# Designing a minibinder for an Oceanospirillales response regulator

The target is a response regulator from Oceanospirillales.

Target sequence: MSTKAESCVFLLENDKDIMDSVNQLCEEQGEVDLHCFSSWEELQTSLTNRSPRCLILSQENSSQSMVKRITDITRTYATIPVIVLGLQQDLMGAVASIQAGAIDYIEKPSFAGRLAQHIAALAS

Starting minibinder: SRRRRELQREGMEIFRQILDENFERFAEARRESPEALREALREKARVLDALYEEFSRRLEEADQ

Structure prediction before any mutation:
Amino acid sequence: MSTKAESCVFLLENDKDIMDSVNQLCEEQGEVDLHCFSSWEELQTSLTNRSPRCLILSQENSSQSMVKRITDITRTYATIPVIVLGLQQDLMGAVASIQAGAIDYIEKPSFAGRLAQHIAALAS
Amino acid sequence: SRRRRELQREGMEIFRQILDENFERFAEARRESPEALREALREKARVLDALYEEFSRRLEEADQ
């Protein structure tokens, strides 16, 4: 059956303040729904049923698990853009994320302006 | 160490500048086709390899 991207964004995040910030950015666009997941497994299951316009992966730990997750997504869902909300001052992790296929790596906690640009691009 | 943190900050500034210069290209590529987005990402990865190699060496030297 044909797949087409929905006007929605998937977010992997456990921090409520970050989830609220991203949700506010999506609401400001008015045409983008945010779906938050606190579990990688749940997010992967949802990808089998829905095709988001963008996937935002928030990093909490080492970059190794993030790079693997990015690689798995880009291998399986080549058309879904991946954005990382990443650790501060981790150049190696940031570069590795892009090398794995992410389209951006935005340092937390000051991500709102940059992420808003990405979300606005989705609505247009 | 202070030197290591300074190098990380310097590298991240260059990293950010590289991605900022290409932000609109990624948005346009996504709208155009999956192939265009893939090529833009592949091109960016190559540009970042040199940054990685340079700062990897400098960080190692700073730890000595």

All structures and binding outcomes here are computed predictions, not measurements.

## Binder helix 1 and its neighbours

Round 1 makes the substitutions M12V and F26Y. Binder M12 packs against target L91, A94, Y105 and E107, while F26 grazes target I103. For this variant, the predicted affinity declines. V12 reaches only target Q89 and L91, and Y26 remains peripheral. Valine is probably too short to span the patch that methionine covers.

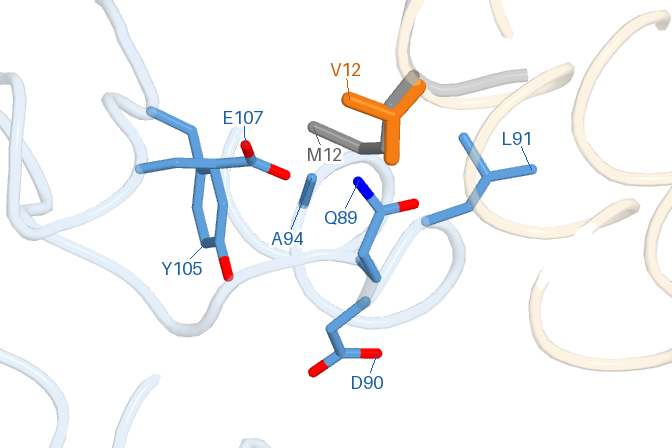
M12V near target L91, A94, Y105 and E107, with the old side chain gray, the new one orange and target residues blue. These views use one predicted model apiece and draw its polar contacts as dashes; the description keeps to bonds found in a majority of the models.

Round 2 tries F23L and L59F. Binder F23 rests on target R114, Q117 and H118, and L59 brushes target M92. The variant is expected to equal the best design so far, still the starting one, which stays. L23 loosens its contacts, F59 settles onto target M92, and binder R16 gains a salt bridge to target E107. Loss and gain may cancel.

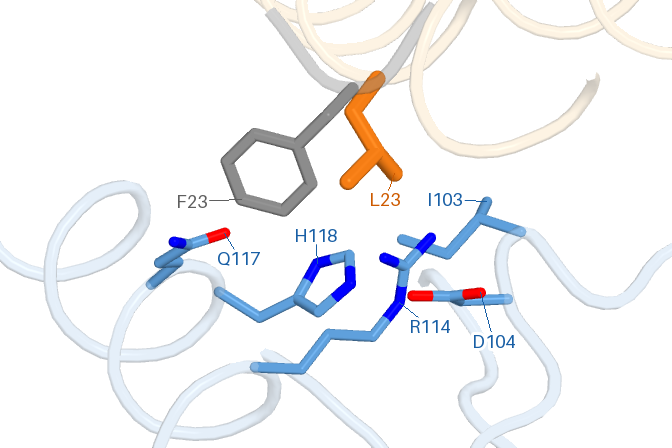
F23L near target R114, Q117 and H118.

Round 3 introduces A27L and L51F, where the binder only skims target A121 and L91, respectively. The variant is predicted to associate less readily than the best design so far. L27 packs on target H118 and F51 on target L91, but binder Q8 loses its hold on target Q89 and L91. Added bulk may displace existing contacts.

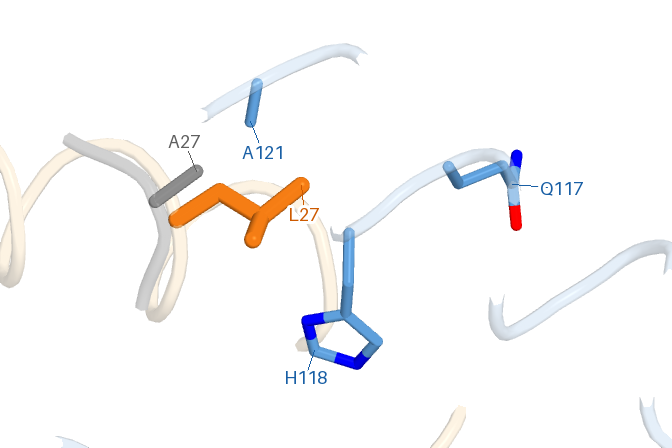
A27L near target H118 and A121.

Round 4 combines F15A and R16W. Binder F15 lies against target A94, V95, I98 and Y105. Binder R16 forms a salt bridge with target D104 and a hydrogen bond to the target's Y105 backbone. Predicted affinity falls sharply. A15 makes no lasting contact, while W16 keeps the hydrogen bond but not the salt bridge. Stripping the ring from a hydrophobic patch is a likely cost, though the substitutions are not tested separately.

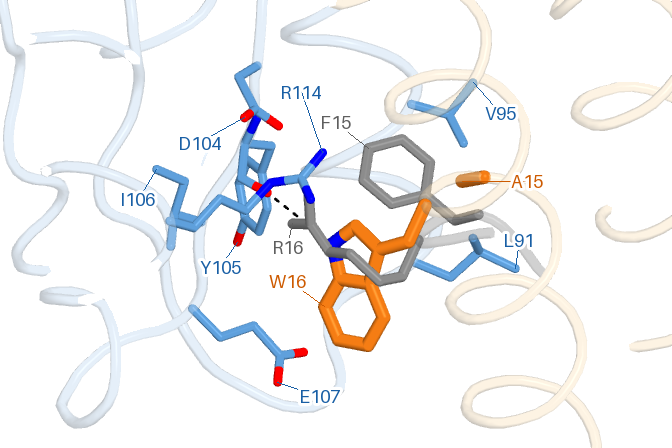
R16W and F15A near target V95, D104 and Y105.

## The target's T79 loop and D104 strand

Round 5 tests L19V and R30H. Binder L19 packs on target I98 and D104, and R30 on target P81 and L122. This variant is expected to surpass the best design so far, and both substitutions carry forward. H30 keeps the packing and adds a hydrogen bond to the target's T79 backbone, while V19 draws back from the surface. The new bond plausibly anchors this end of the binder, but either change could contribute.

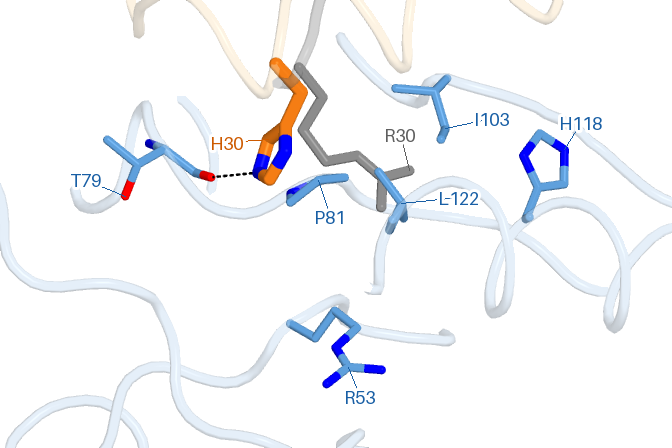
R30H near target T79, P81 and L122.

Round 6 makes R16H and K44E. Binder R16 pairs with target D104 but also lies against the like-charged target R114. Binder K44 packs on target I98 and bonds to the target's I103 backbone. The variant is modelled to associate about as readily as the best design so far, which stays. H16 hydrogen-bonds to target E107, and E44 hardly reaches the target. The salt bridge thus seems dispensable here, perhaps because repulsion from target R114 goes with it.

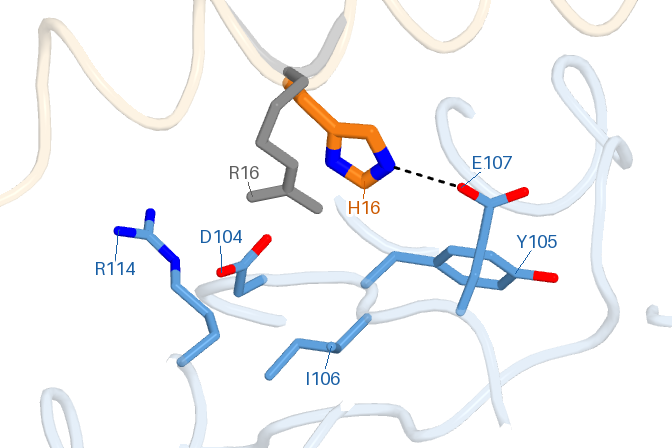
R16H near target D104, E107 and R114.

Round 7 pairs R16N with F55L, replacing the binder's partner for target D104 and a ring that rests on target L91. Computed affinity drops steeply. N16 hydrogen-bonds to target R114, and L55 still packs on target L91. Since the previous round tolerates losing the arginine, the smaller side chain at 55 is suspect, although asparagine may simply suit position 16 less well than histidine.

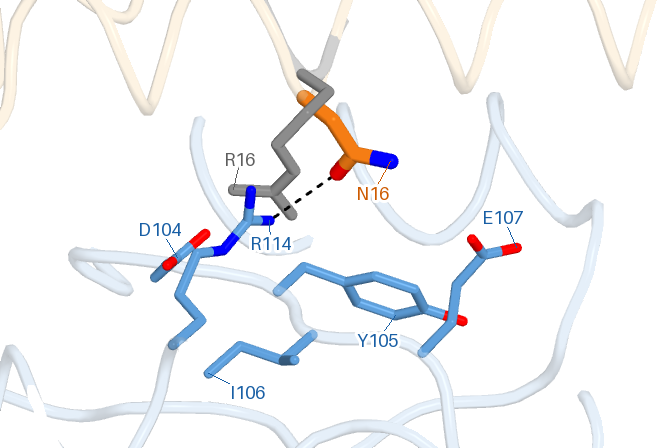
R16N near target D104, Y105 and R114.

## The target's L91 helix and the I103 loop

Round 8 brings Y52R and L59F. Binder Y52 packs on target M92 and V95, and L59 now packs on target M92. The variant is expected to outdo the best design so far, and both substitutions are kept. R52 retains target V95, F59 covers target M92, and the binder's A45 backbone gains a hydrogen bond to target Q99. Helix 2 may be seated better, but L59F also appeared in a neutral pair, so credit is uncertain.

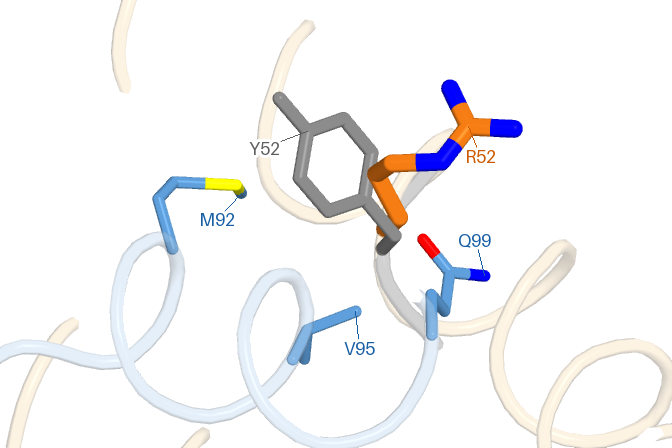
Y52R near target M92, V95 and Q99.

Round 9 tries M12K and L51K. Binder M12 contacts target L91, A94 and E107, and L51 lightly touches target L91 and V95. The variant is predicted to associate far less readily than the best design so far. No reliable bound arrangement emerges, so its contacts are unknown. Placing charges against this largely hydrophobic surface probably costs too much in lost hydration.

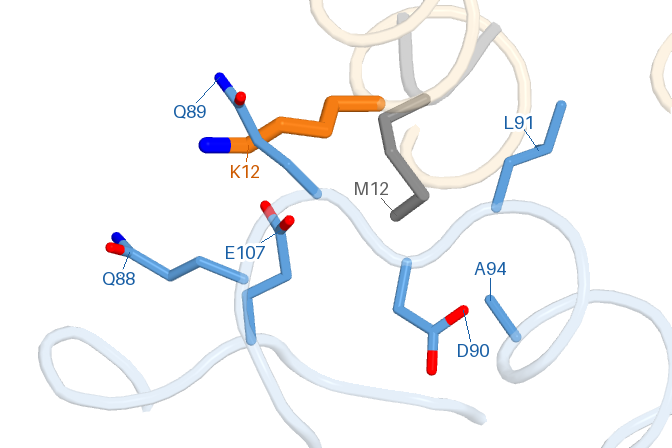
M12K, with the variant overlaid on the earlier design's pose, near target L91, A94 and E107.

Round 10 introduces F23M and L41P. Binder F23 sits on target Q117 and H118, and L41 on target I103. Predicted affinity declines. M23 packs on target D104 and H118, but P41 loses contact, and binder H30 and P34 both let go of target T79. Proline may distort helix 2 as well as removing a hydrophobic contact.

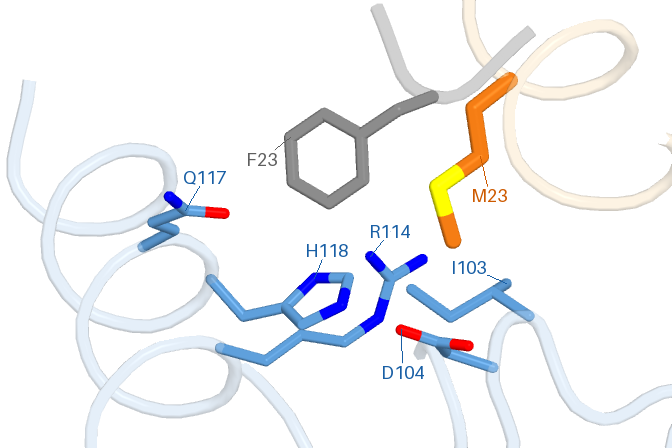
F23M near target D104, Q117 and H118.

Round 11 makes Q8K and L48F. Binder Q8 hydrogen-bonds to the backbone of target Q89 and L91, while L48 packs on target I98. The variant is expected to fall well short of the best design so far. K8 only packs on target Q89, F48 spreads onto target V95, and binder H30 loses its hydrogen bond. Lysine cannot reproduce an amide's bonding pattern, and the larger ring may shift the fit.

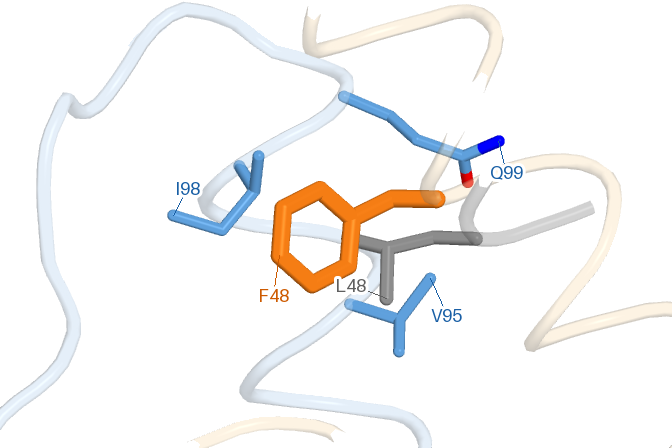
L48F near target V95, I98 and Q99.

Round 12 combines G11S and F15I. Binder G11 grazes target L91, and F15 spans target L91, A94, V95, I98 and Y105. The variant is modelled to associate much less readily than the best design so far. S11 packs on target L91, I15 keeps only target L91 and V95, and binder R16 loses its bonds to target D104 and Y105. As in round 4, a smaller residue seems unable to replace the broad ring, though serine could also crowd the site.

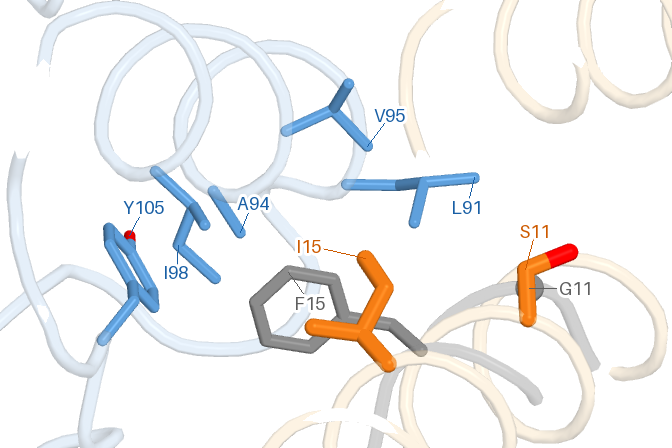
F15I and G11S near target L91, V95, I98 and Y105.

## The surfaces around target H118 and L91

Round 13 tests M12F and F23Y. Binder M12 lies on target L91, A94 and E107, and F23 on target Q117 and H118. Computed affinity decreases. F12 trades target L91 for Y105, while Y23 hydrogen-bonds to target H118 but leaves Q117. A rigid ring may fit position 12 less well than flexible methionine, and the new bond does not rescue the pair.

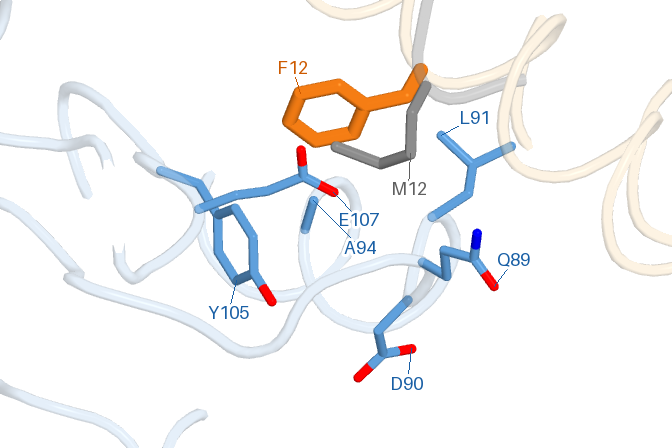
M12F near target L91, A94, Y105 and E107.

Round 14 pairs F23L with L41E, changing the binder's contacts with target Q117 and H118 and with target I103, respectively. The variant is expected to fall short of the best design so far. L23 touches only lightly, E41 makes no stable contact, and binder H30 releases target T79 and P81. F23L was tolerated alongside L59F in round 2, so suspicion falls on the charge beside hydrophobic target I103.

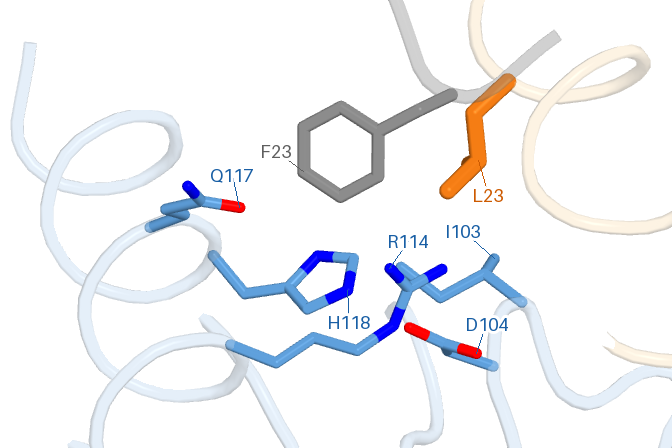
F23L near target I103, Q117 and H118.

Round 15 makes Q8M and F23W. Binder Q8 bonds to the backbone of target Q89 and L91, and F23 packs on target Q117 and H118. The variant is predicted to associate less readily than the best design so far. M8 loses both hydrogen bonds, W23 packs on target I103 and H118, and the bonds from binder H30 and A45 disappear. Hydrophobic packing apparently fails to make up for these polar anchors.

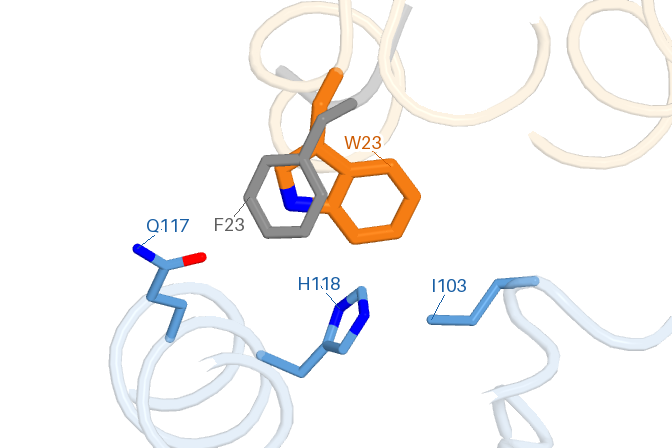
F23W near target I103, Q117 and H118.

Round 16 tries A27E and F55S. Binder A27 packs on target A121, and F55 on target L91. Predicted affinity falls sharply. E27 barely reaches target A121, and S55 only brushes target L91 and M92. Together with round 7, this suggests that position 55 needs a large hydrophobic side chain, though glutamate may also suit its small nonpolar neighbour poorly.

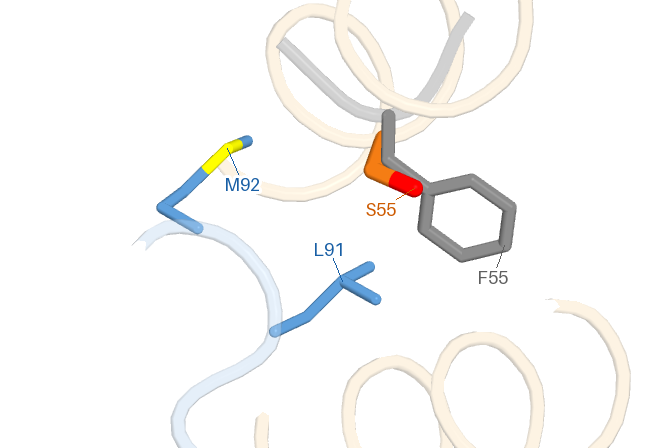
F55S near target L91 and M92.

## The whole interface

The best design overall comes from round 8. It carries L19V, R30H, Y52R and L59F, has a confidently modelled interface, and is predicted to bind better than the starting design.

Final sequence: SRRRRELQREGMEIFRQIVDENFERFAEAHRESPEALREALREKARVLDALREEFSRRFEEADQ

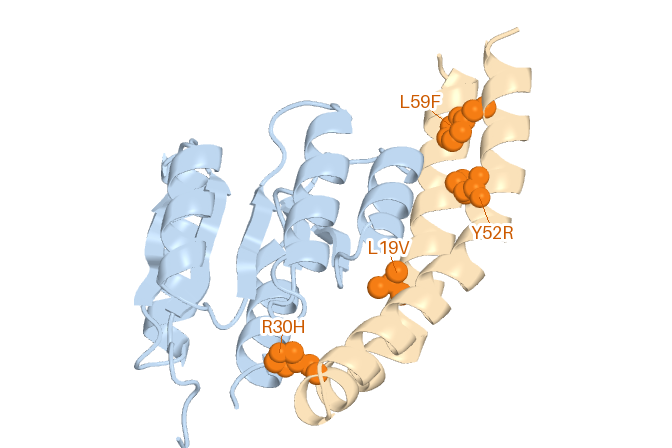
The final complex, with the target pale blue, the binder pale orange and side chains that differ from the start as orange spheres.

Because substitutions came in pairs, preferences at single positions remain inferences. The predictions favor hydrophobic cover for the target's L91 helix: methionine at binder position 12, phenylalanine at 15 and 55, and leucine at 48. Binder F59 and R52 together suit target M92 and V95. Further along, leucine at 41 suits target I103, phenylalanine at 23 suits target Q117 and H118, and alanine at 27 suits target A121.

Around this packing, the predictions favor hydrogen bonds to the target's backbone, from glutamine at binder position 8 and histidine at 30. Position 16, facing the target's mixed charges, appears to accept arginine or histidine. They disfavor shrinking the rings at 15 and 55, placing charges at 12, 41 or 51, putting proline within helix 2, and adding bulk at the expense of existing hydrogen bonds.